User: I want to learn what improves a small three-helix binder against an amidase from Pseudomonadota. The target chain may be only one domain of the full protein.
Target sequence: MASLTKRSVETLIDLVEIKLSCIQVFDRDDAKELAALEQARRELVALVPNRRAATVVPFPEAEAQRVAG
Starting binder sequence: SPSPETMVLATPVKLILEYQGGLPEEFLRVYFKRKGISPKDAKAAGEAFTAEVADVKAELKANSDWDRLERIARAMN

A model of the two together, with the target as the first chain:
């Protein structure tokens, strides 16, 4: 987003990562929400390539189960 | 059609709508753990994060993206 500051993008990454840490998946709609959150995290992280180390790993096929919180 | 940058923000905006009044206790505990925030600082840190989320919303309103993003986010239900 051309007008969104780096600080604002980092705040959104934090919000998405917190939600990812707390989400419970019971049905297909929850799974769709999880996928949307993971996609949003990837896209937001791409906007700030030198961000702080994340507690959620971007490659869920190997490390996604490890979430801080 | 919405720009690619606008679509990137639809999910985050849905979260802003859900949590703009403050994060639940469970979410705040995760945030504090991620940031290494001590219990002594927890109240101030939670209030600061809520304000940071509100600042993102204000920024989106200032650049005229908010109304479109809100409509997209609400339609995702």
């Amino acid at each position: 987003m051309a007008s969104l500051t780096k600080r604002s993008v980092e705040t959104l990454i934090d919000l998405v990562e917190i939600k990812l840490s707390c989400i419970q998946v019971f049905d297909r709609d929850d799974a769709k929400e999880l996928a949307a959150l993971e996609q949003a995290r990837r896209e937001l992280v791409a906007l700030v390539p030198n961000r702080r180390a994340a507690t959620v790993v971007p490659f869920p096929e190997a490390e996604a189960q490890r979430v801080a919180g | 059609s919405p720009s690619p940058e606008t679509m990137v923000l639809a999910t985050p905006v849905k979260l802003i709508l859900e949590y703009q009044g403050g994060l639940p206790e469970e979410f705040l505990r995760v945030y504090f753990k991620r940031k290494g925030i001590s219990p002594k600082d927890a109240k101030a840190a939670g209030e600061a994060f809520t304000a940071e989320v509100a600042d993102v919303k204000a920024e989106l309103k200032a650049n005229s993206d908010w109304d479109r993003l809100e409509r997209i986010a609400r339609a995702m239900n």
How does the starting design sit?

Model: All three binder helices touch the target. On helix 1, L9 rests against the target's M1, P12 against its L12 and L44, and L15 against its L15, V16, K19 and L37. On helix 2, F27, V30 and Y31 cover the target's I18, with R34 and K35 forming salt bridges to its acids: R34 to D14 and E17, K35 to D14. On helix 3, F49 meets the target's D14, L15 and I18, V56 sits over S8, T11 and L12, and E59 hydrogen-bonds to T5 and S8. One awkward spot is the binder's E18, which lies near the target's E33, like charge facing like. Every structure and every binding effect here is the output of a prediction model, not a laboratory measurement.

User: Start with helix 3. What about E52R?

Model: In the starting design, E52 only grazes the target's T11. The variant is predicted to bind better, so R52 joins the baseline. R52 now lies firmly against T11, and the binder's E18 no longer sits close to the target's E33. A likely reason is charge: the target has acids in this stretch, such as D14, so a positive side chain should suit it better than a negative one.

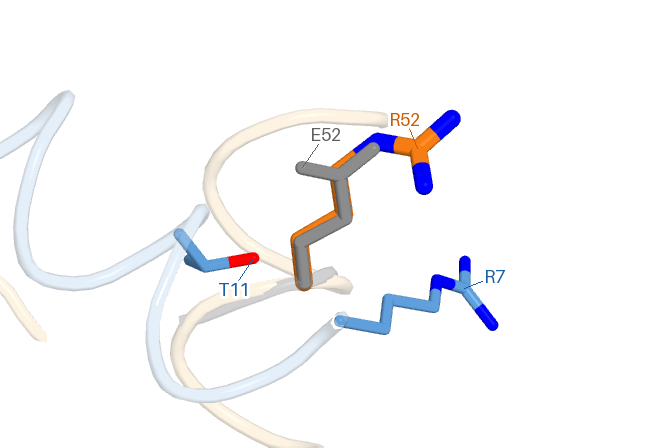
E52R, with the old side chain in gray, the new one in orange and the target's R7 and T11 in blue. Here and below, any dashes link polar atoms that lie close in one sampled model; some don't hold up in repeat predictions, and the text doesn't count them.

User: Next, four replacements together: E5D and Y19H on helix 1, V30A on helix 2 and R52Y on helix 3.

Model: In the baseline, E5 touches the target's M1, Y19 touches L15 and hydrogen-bonds to K19, V30 covers I18 and C22, and R52 lies on T11. The variant is predicted to bind far worse, and the baseline stays. D5 keeps M1 and adds a hydrogen bond to its backbone, but H19 loses the target altogether, while A30 and Y52 make only glancing contact. The smaller A30 offers less greasy surface, which may contribute, but the four effects can't be separated.

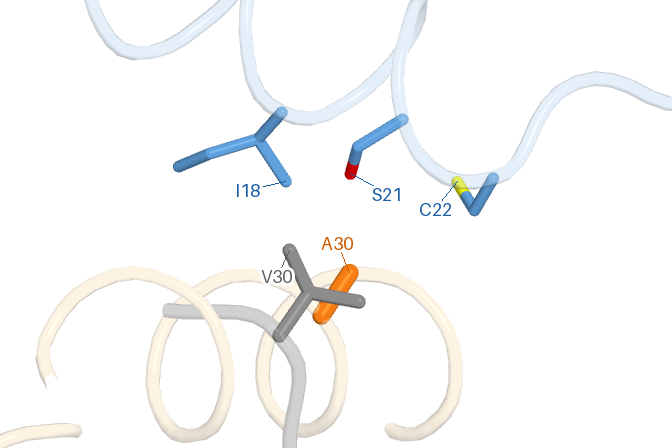
V30A beside the target's I18, S21 and C22.

User: And A54R, also on helix 3?

Model: A54 touches nothing on the target. The variant is predicted to bind about as well as the baseline, which is kept. R54 finds no partner either, so the added size and charge probably stay clear of the interface.

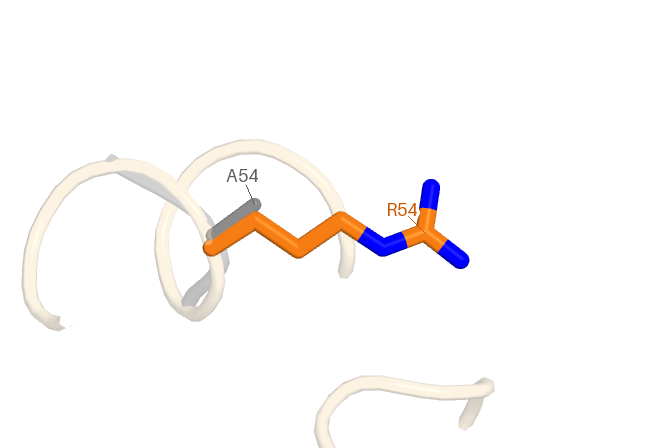
A54R, with no target residue close enough to be drawn.

User: Now P4S and T11I on helix 1, V56A on helix 3, and S64F in the loop after it.

Model: P4 and S64 have no target contact in the baseline. T11 rests on the target's L37 and A40, and V56 on its S8, T11 and L12. This variant is predicted to bind better, and all four replacements enter the baseline. I11 now reaches the target's A36 as well, F64 settles on its L4, and A56 keeps S8 and T11 but gives up L12. S4 still touches nothing. Extra greasy surface at 11 and 64 is a plausible source of the gain, though the group can't show which replacement matters.

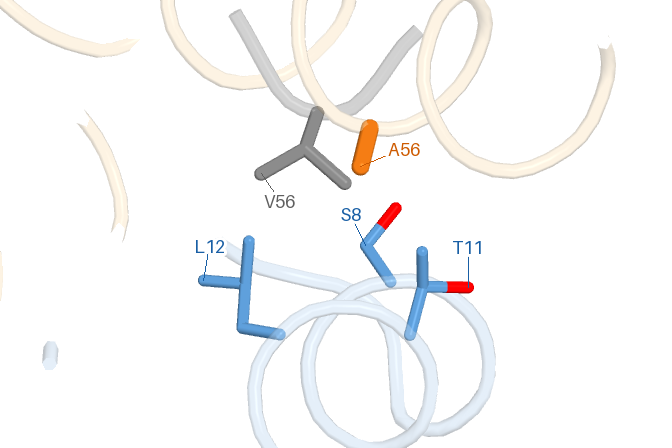
V56A beside the target's S8, T11 and L12.

User: On helix 2, what does F27Y do?

Model: F27 lies against the target's I18, K19 and C22. With tyrosine there, the variant is predicted to bind worse, so F27 stays. Y27 keeps all three contacts and gains a hydrogen bond to K19, while the binder's Y19 loses its own bond to that lysine. The added hydroxyl may be a poor fit for a mostly greasy spot.

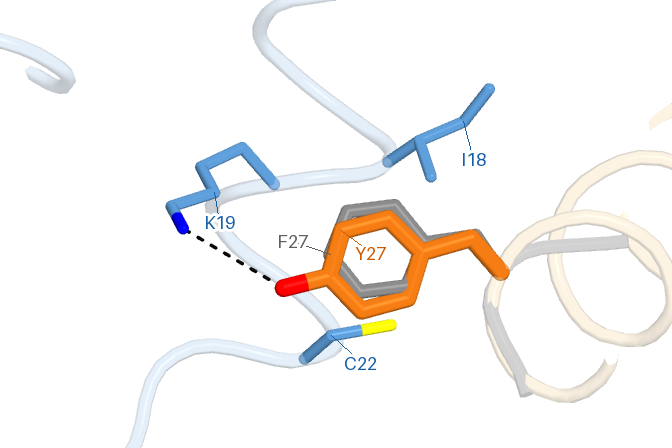
F27Y beside the target's I18, K19 and C22.

User: The reverse swap, then: Y31F, one turn further along helix 2.

Model: Y31 rests on the target's I18. The variant is predicted to bind worse, and the baseline keeps Y31. F31 still covers I18 and even touches D14, so its own contacts don't explain the result. Losing the polar hydroxyl may matter here, close to an acid.

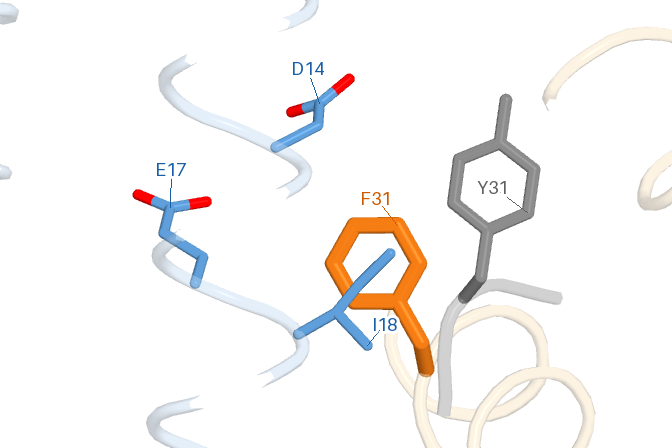
Y31F beside the target's D14, E17 and I18.

User: Another group: P12A on helix 1, E25D on helix 2, and A54R and L60I on helix 3.

Model: P12 sits on the target's L12 and L60 on its L4, while E25 and A54 touch nothing. The variant is predicted to bind about as well as the baseline, which doesn't change. A12 keeps L12, I60 only skims L4 and L12, and D25 and R54 remain without partners. Elsewhere, the binder's E18 pairs with the target's K19, but I11 lets go of L37. These small gains and losses may offset one another.

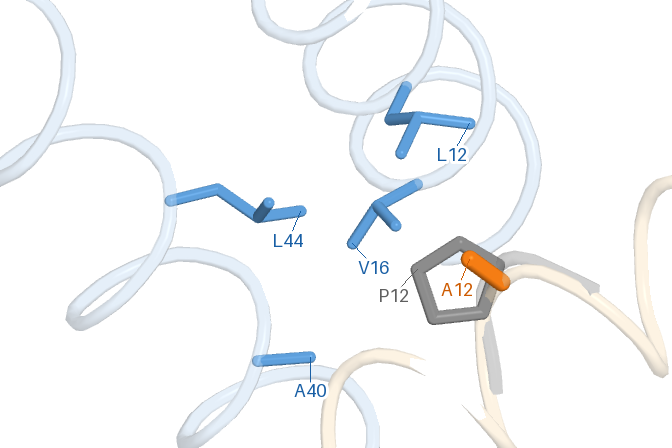
P12A beside the target's L12, V16, A40 and L44.

User: What about K35R on helix 2, which keeps the charge?

Model: K35 forms a salt bridge with the target's D14. The variant is predicted to bind worse, and K35 stays. R35 makes the same salt bridge, so the contacts don't explain the loss. Arginine is bulkier than lysine, which may count against it.

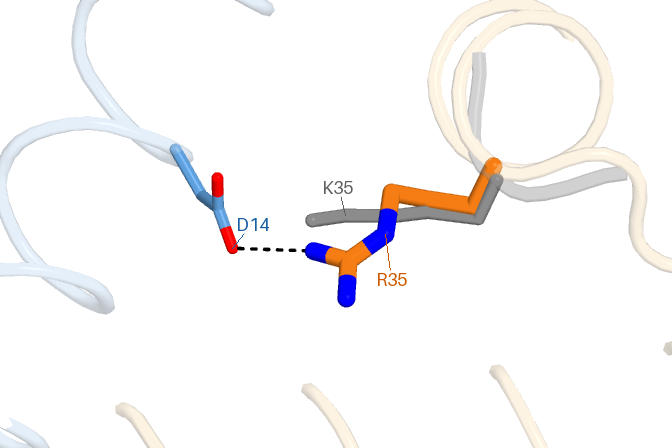
K35R beside the target's D14, with the old binder laid onto the new pose.

User: Back on helix 3, A56K?

Model: A56 nestles against the target's S8 and T11. The variant is predicted to bind far worse, and the baseline holds. K56 keeps both contacts and adds a hydrogen bond to S8, yet on helix 1 I11 loses the target's L37, I16 loses L12 and Y19 loses its bond to K19. A long, charged side chain is probably too much for a place where a small one fits.

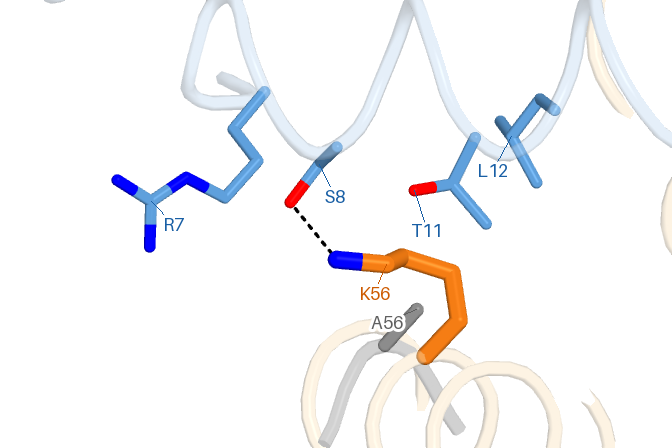
A56K beside the target's R7, S8, T11 and L12.

User: Four more at once: Y19W on helix 1, E26S on helix 2, and R52M and L60V on helix 3.

Model: In the current baseline, Y19 hydrogen-bonds to the target's K19, E26 just reaches C22, and L60 covers L4. R52 has the most to lose: it touches and hydrogen-bonds to T11 and forms a salt bridge with D14. The variant is predicted to bind worse, and none of the four is kept. W19 has no target contact, S26 still just reaches C22, M52 only grazes R7 and T11, and V60 only grazes L4 and L12. Methionine can't replace arginine's charge, but the group doesn't show how much that costs.

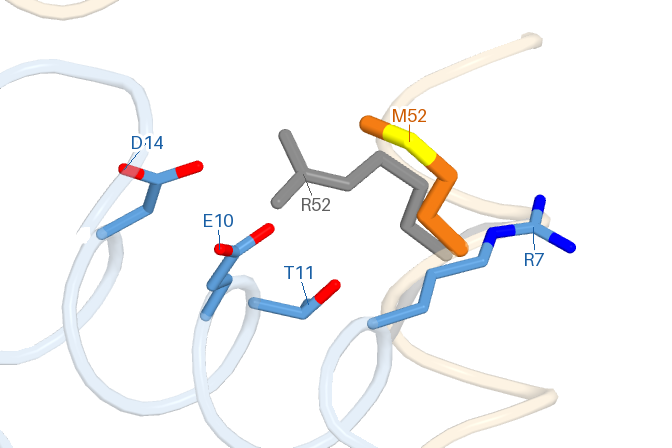
R52M beside the target's R7, E10, T11 and D14.

User: P24R, near the start of helix 2?

Model: P24 doesn't touch the target. The variant is predicted to bind better, and R24 joins the baseline. R24 doesn't touch the target either, so any benefit must be indirect. Around it, the binder's E18 now pairs with the target's K19, F27 reaches L15 and R34 reaches I18, while Y19 loses its bond to K19 and I16 loses L12. The contacts don't settle why this helps.

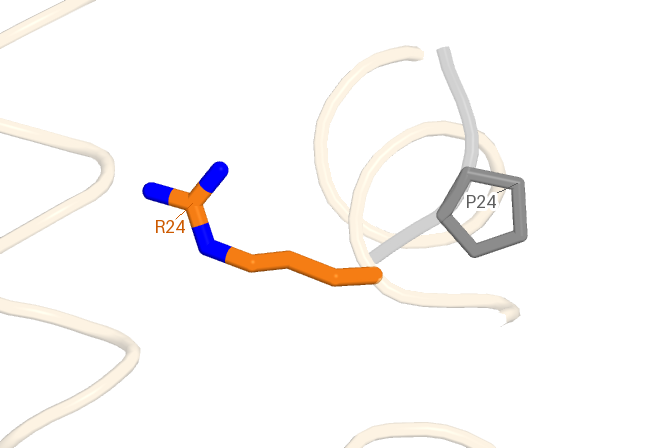
P24R, with the old binder laid onto the new pose and no target residue close enough to be drawn.

User: In the middle of helix 1, L15I?

Model: The binder's L15 lies against the target's L15, V16 and K19. The variant is predicted to bind about equally well, so the baseline keeps leucine. I15 holds the same three contacts, as might be expected from a side chain of the same size and greasiness.

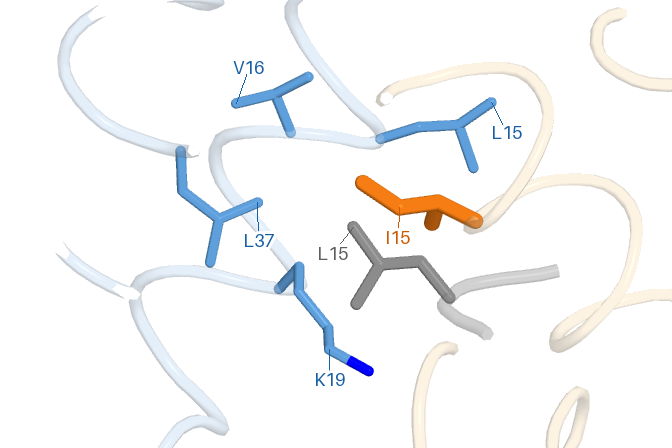
L15I beside the target's L15, V16, K19 and L37.

User: Then I11T on helix 1, S38A in the loop after helix 2, and R52Q and L60I on helix 3.

Model: I11 covers the target's A36, L37 and A40, S38 touches nothing, R52 holds T11 and D14, and L60 sits on L4. The variant is predicted to bind on a par with the baseline, which is retained. T11 gives up A36, A38 still touches nothing, and Q52 only brushes R7 and T11, but I60 covers both L4 and L12. The wider greasy contact at 60 may balance losses elsewhere, though that can't be isolated.

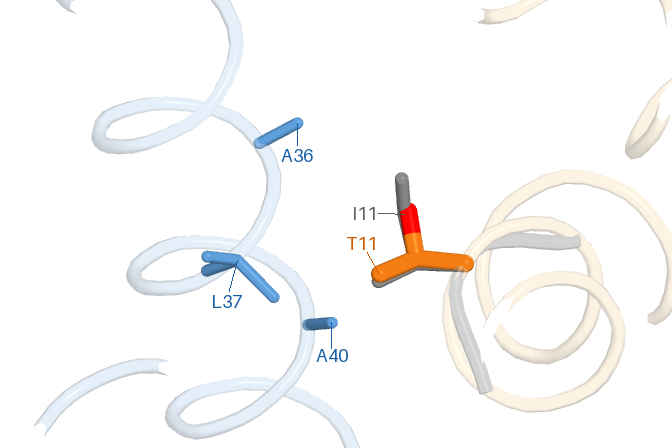
I11T beside the target's A36, L37 and A40, with the old binder laid onto the new pose.

User: Position 35 again, this time without a charge: K35L?

Model: K35 still has its salt bridge with the target's D14. The variant is predicted to bind about the same, and K35 remains. L35 touches nothing on the target, so that salt bridge appears to add little on its own.

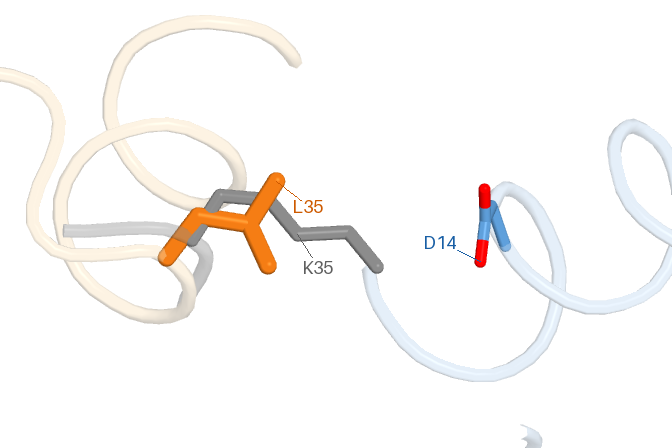
K35L beside the target's D14.

User: Next, L9Y and L15V on helix 1, with F49L and R52H on helix 3.

Model: L9 rests on the target's M1, L15 on its L15, V16 and K19, and F49 on its D14, L15 and I18, while R52 holds T11 and D14. The variant is predicted to bind far worse, and the baseline stands. The whole binder shifts on the target. Y9 and L49 lose contact entirely, V15 loses V16, and H52 keeps T11 and bonds to R7 but loses D14. Less greasy surface at 15 and 49 may weaken the core, but the shares can't be assigned.

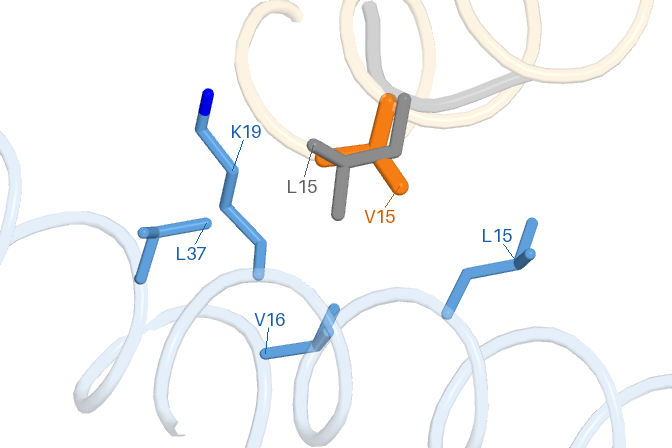
L15V beside the target's L15, V16, K19 and L37.

User: And L9K and I16A on helix 1, with V30P and R34L on helix 2?

Model: L9 touches the target's M1, I16 skims L12 and L15, and V30 covers I18 and C22. R34 lies on E17 and I18 and forms a salt bridge with E17. The variant is predicted to bind far worse, and all four are dropped. K9 touches nothing, A16 only skims L15, P30 loses C22, and L34 moves onto I18 and S21. Leucine can't pair with the acidic E17, which may be part of the cost, but the four changes remain tangled.

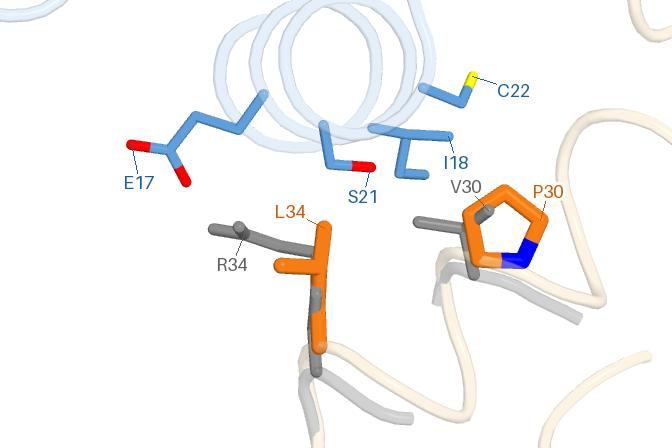
R34L and V30P beside the target's E17, I18, S21 and C22.

User: What if a charge goes into the middle of helix 1, with L15K?

Model: L15 still covers the target's L15, V16 and K19. The variant is predicted to bind far worse, and leucine stays. K15 leaves that patch for the target's E33, and the binder's K14 loses its salt bridge with the same glutamate. A positive charge probably suits neither the greasy patch nor the nearby K19.

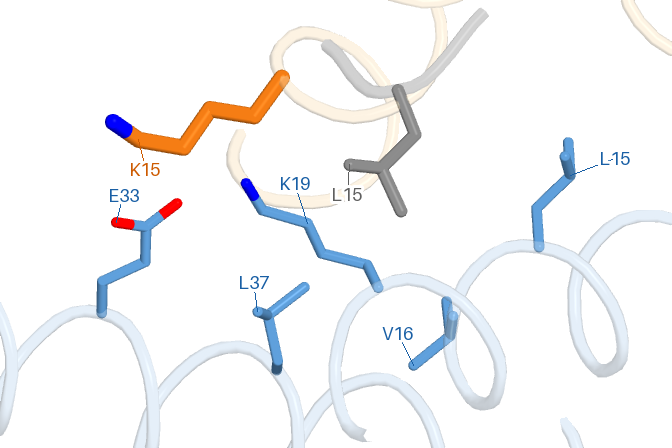
L15K beside the target's L15, V16, K19, E33 and L37.

User: And Y31R on helix 2?

Model: Y31 rests on the target's I18. The variant is predicted to bind about as well as the baseline, which keeps Y31. R31 stays on I18 and forms a salt bridge with D14, but K35 loses its own bridge to D14, so one seems to replace the other. Tyrosine and arginine both carry a polar end, unlike the phenylalanine tried here earlier, which may be why arginine is tolerated.

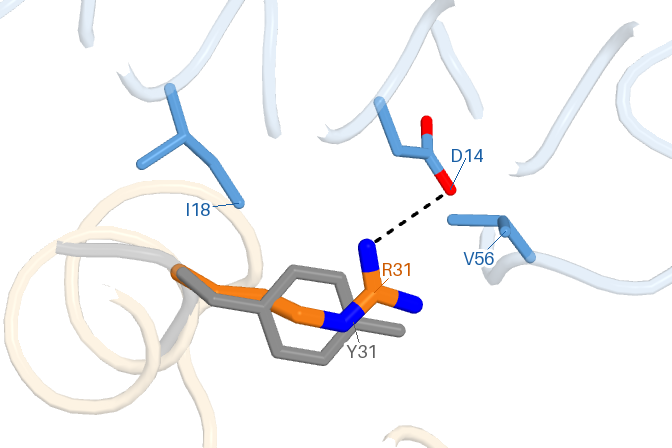
Y31R beside the target's D14, I18 and V56, with the old binder laid onto the new pose.

User: So which design comes out on top?

Model: The best is the baseline as it now stands: the starting design plus E52R, P4S, T11I, V56A, S64F and P24R. It is predicted to bind far better than the starting design, and the model is confident in its interface.
Final binder sequence: SPSSETMVLAIPVKLILEYQGGLREEFLRVYFKRKGISPKDAKAAGEAFTARVADAKAELKANFDWDRLERIARAMN

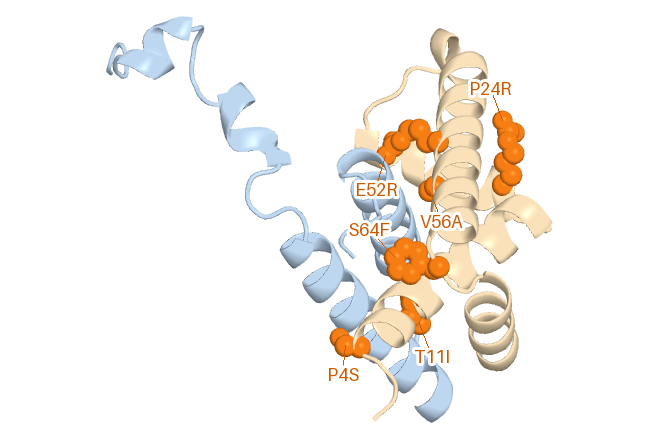
The whole final complex, with the target in pale blue, the binder in pale orange and the side chains that differ from the start as orange spheres.

User: What does this target want from a binder?

Model: The predictions favor a greasy core with charges around it. At the center of helix 1, position 15 wants a large aliphatic side chain: leucine and isoleucine do about equally well against the target's L15, V16 and K19, while lysine is far worse. On helix 2, F27 is preferred to tyrosine. Position 31 accepts tyrosine or arginine over the target's I18, but phenylalanine is worse.

On helix 3, position 56 should stay small, as lysine there is far worse. Alanine arrived in a successful group, so its own advantage over valine is unproven. At 52, arginine beats glutamate near the target's T11 and D14. Glutamine appeared in a group that held level, so arginine's exact contacts may not be essential.

Other lessons are less certain. I11 and F64 add greasy contact, but they came in together, and a later group with threonine back at 11 did about as well. L9, V30, R34 and F49 were changed only within groups that did far worse, so keeping them is cautious rather than proven. At 35, lysine and leucine are level and arginine is worse, so a salt bridge to D14 doesn't guarantee a gain.

What to avoid, then, is a charge buried at 15, a long side chain at 56, or a new hydrogen bond valued for its own sake: Y27 and K56 each gained one and were still predicted to bind worse. Positions away from the interface also deserve testing, since R24 helps without touching the target, while R54 changes little.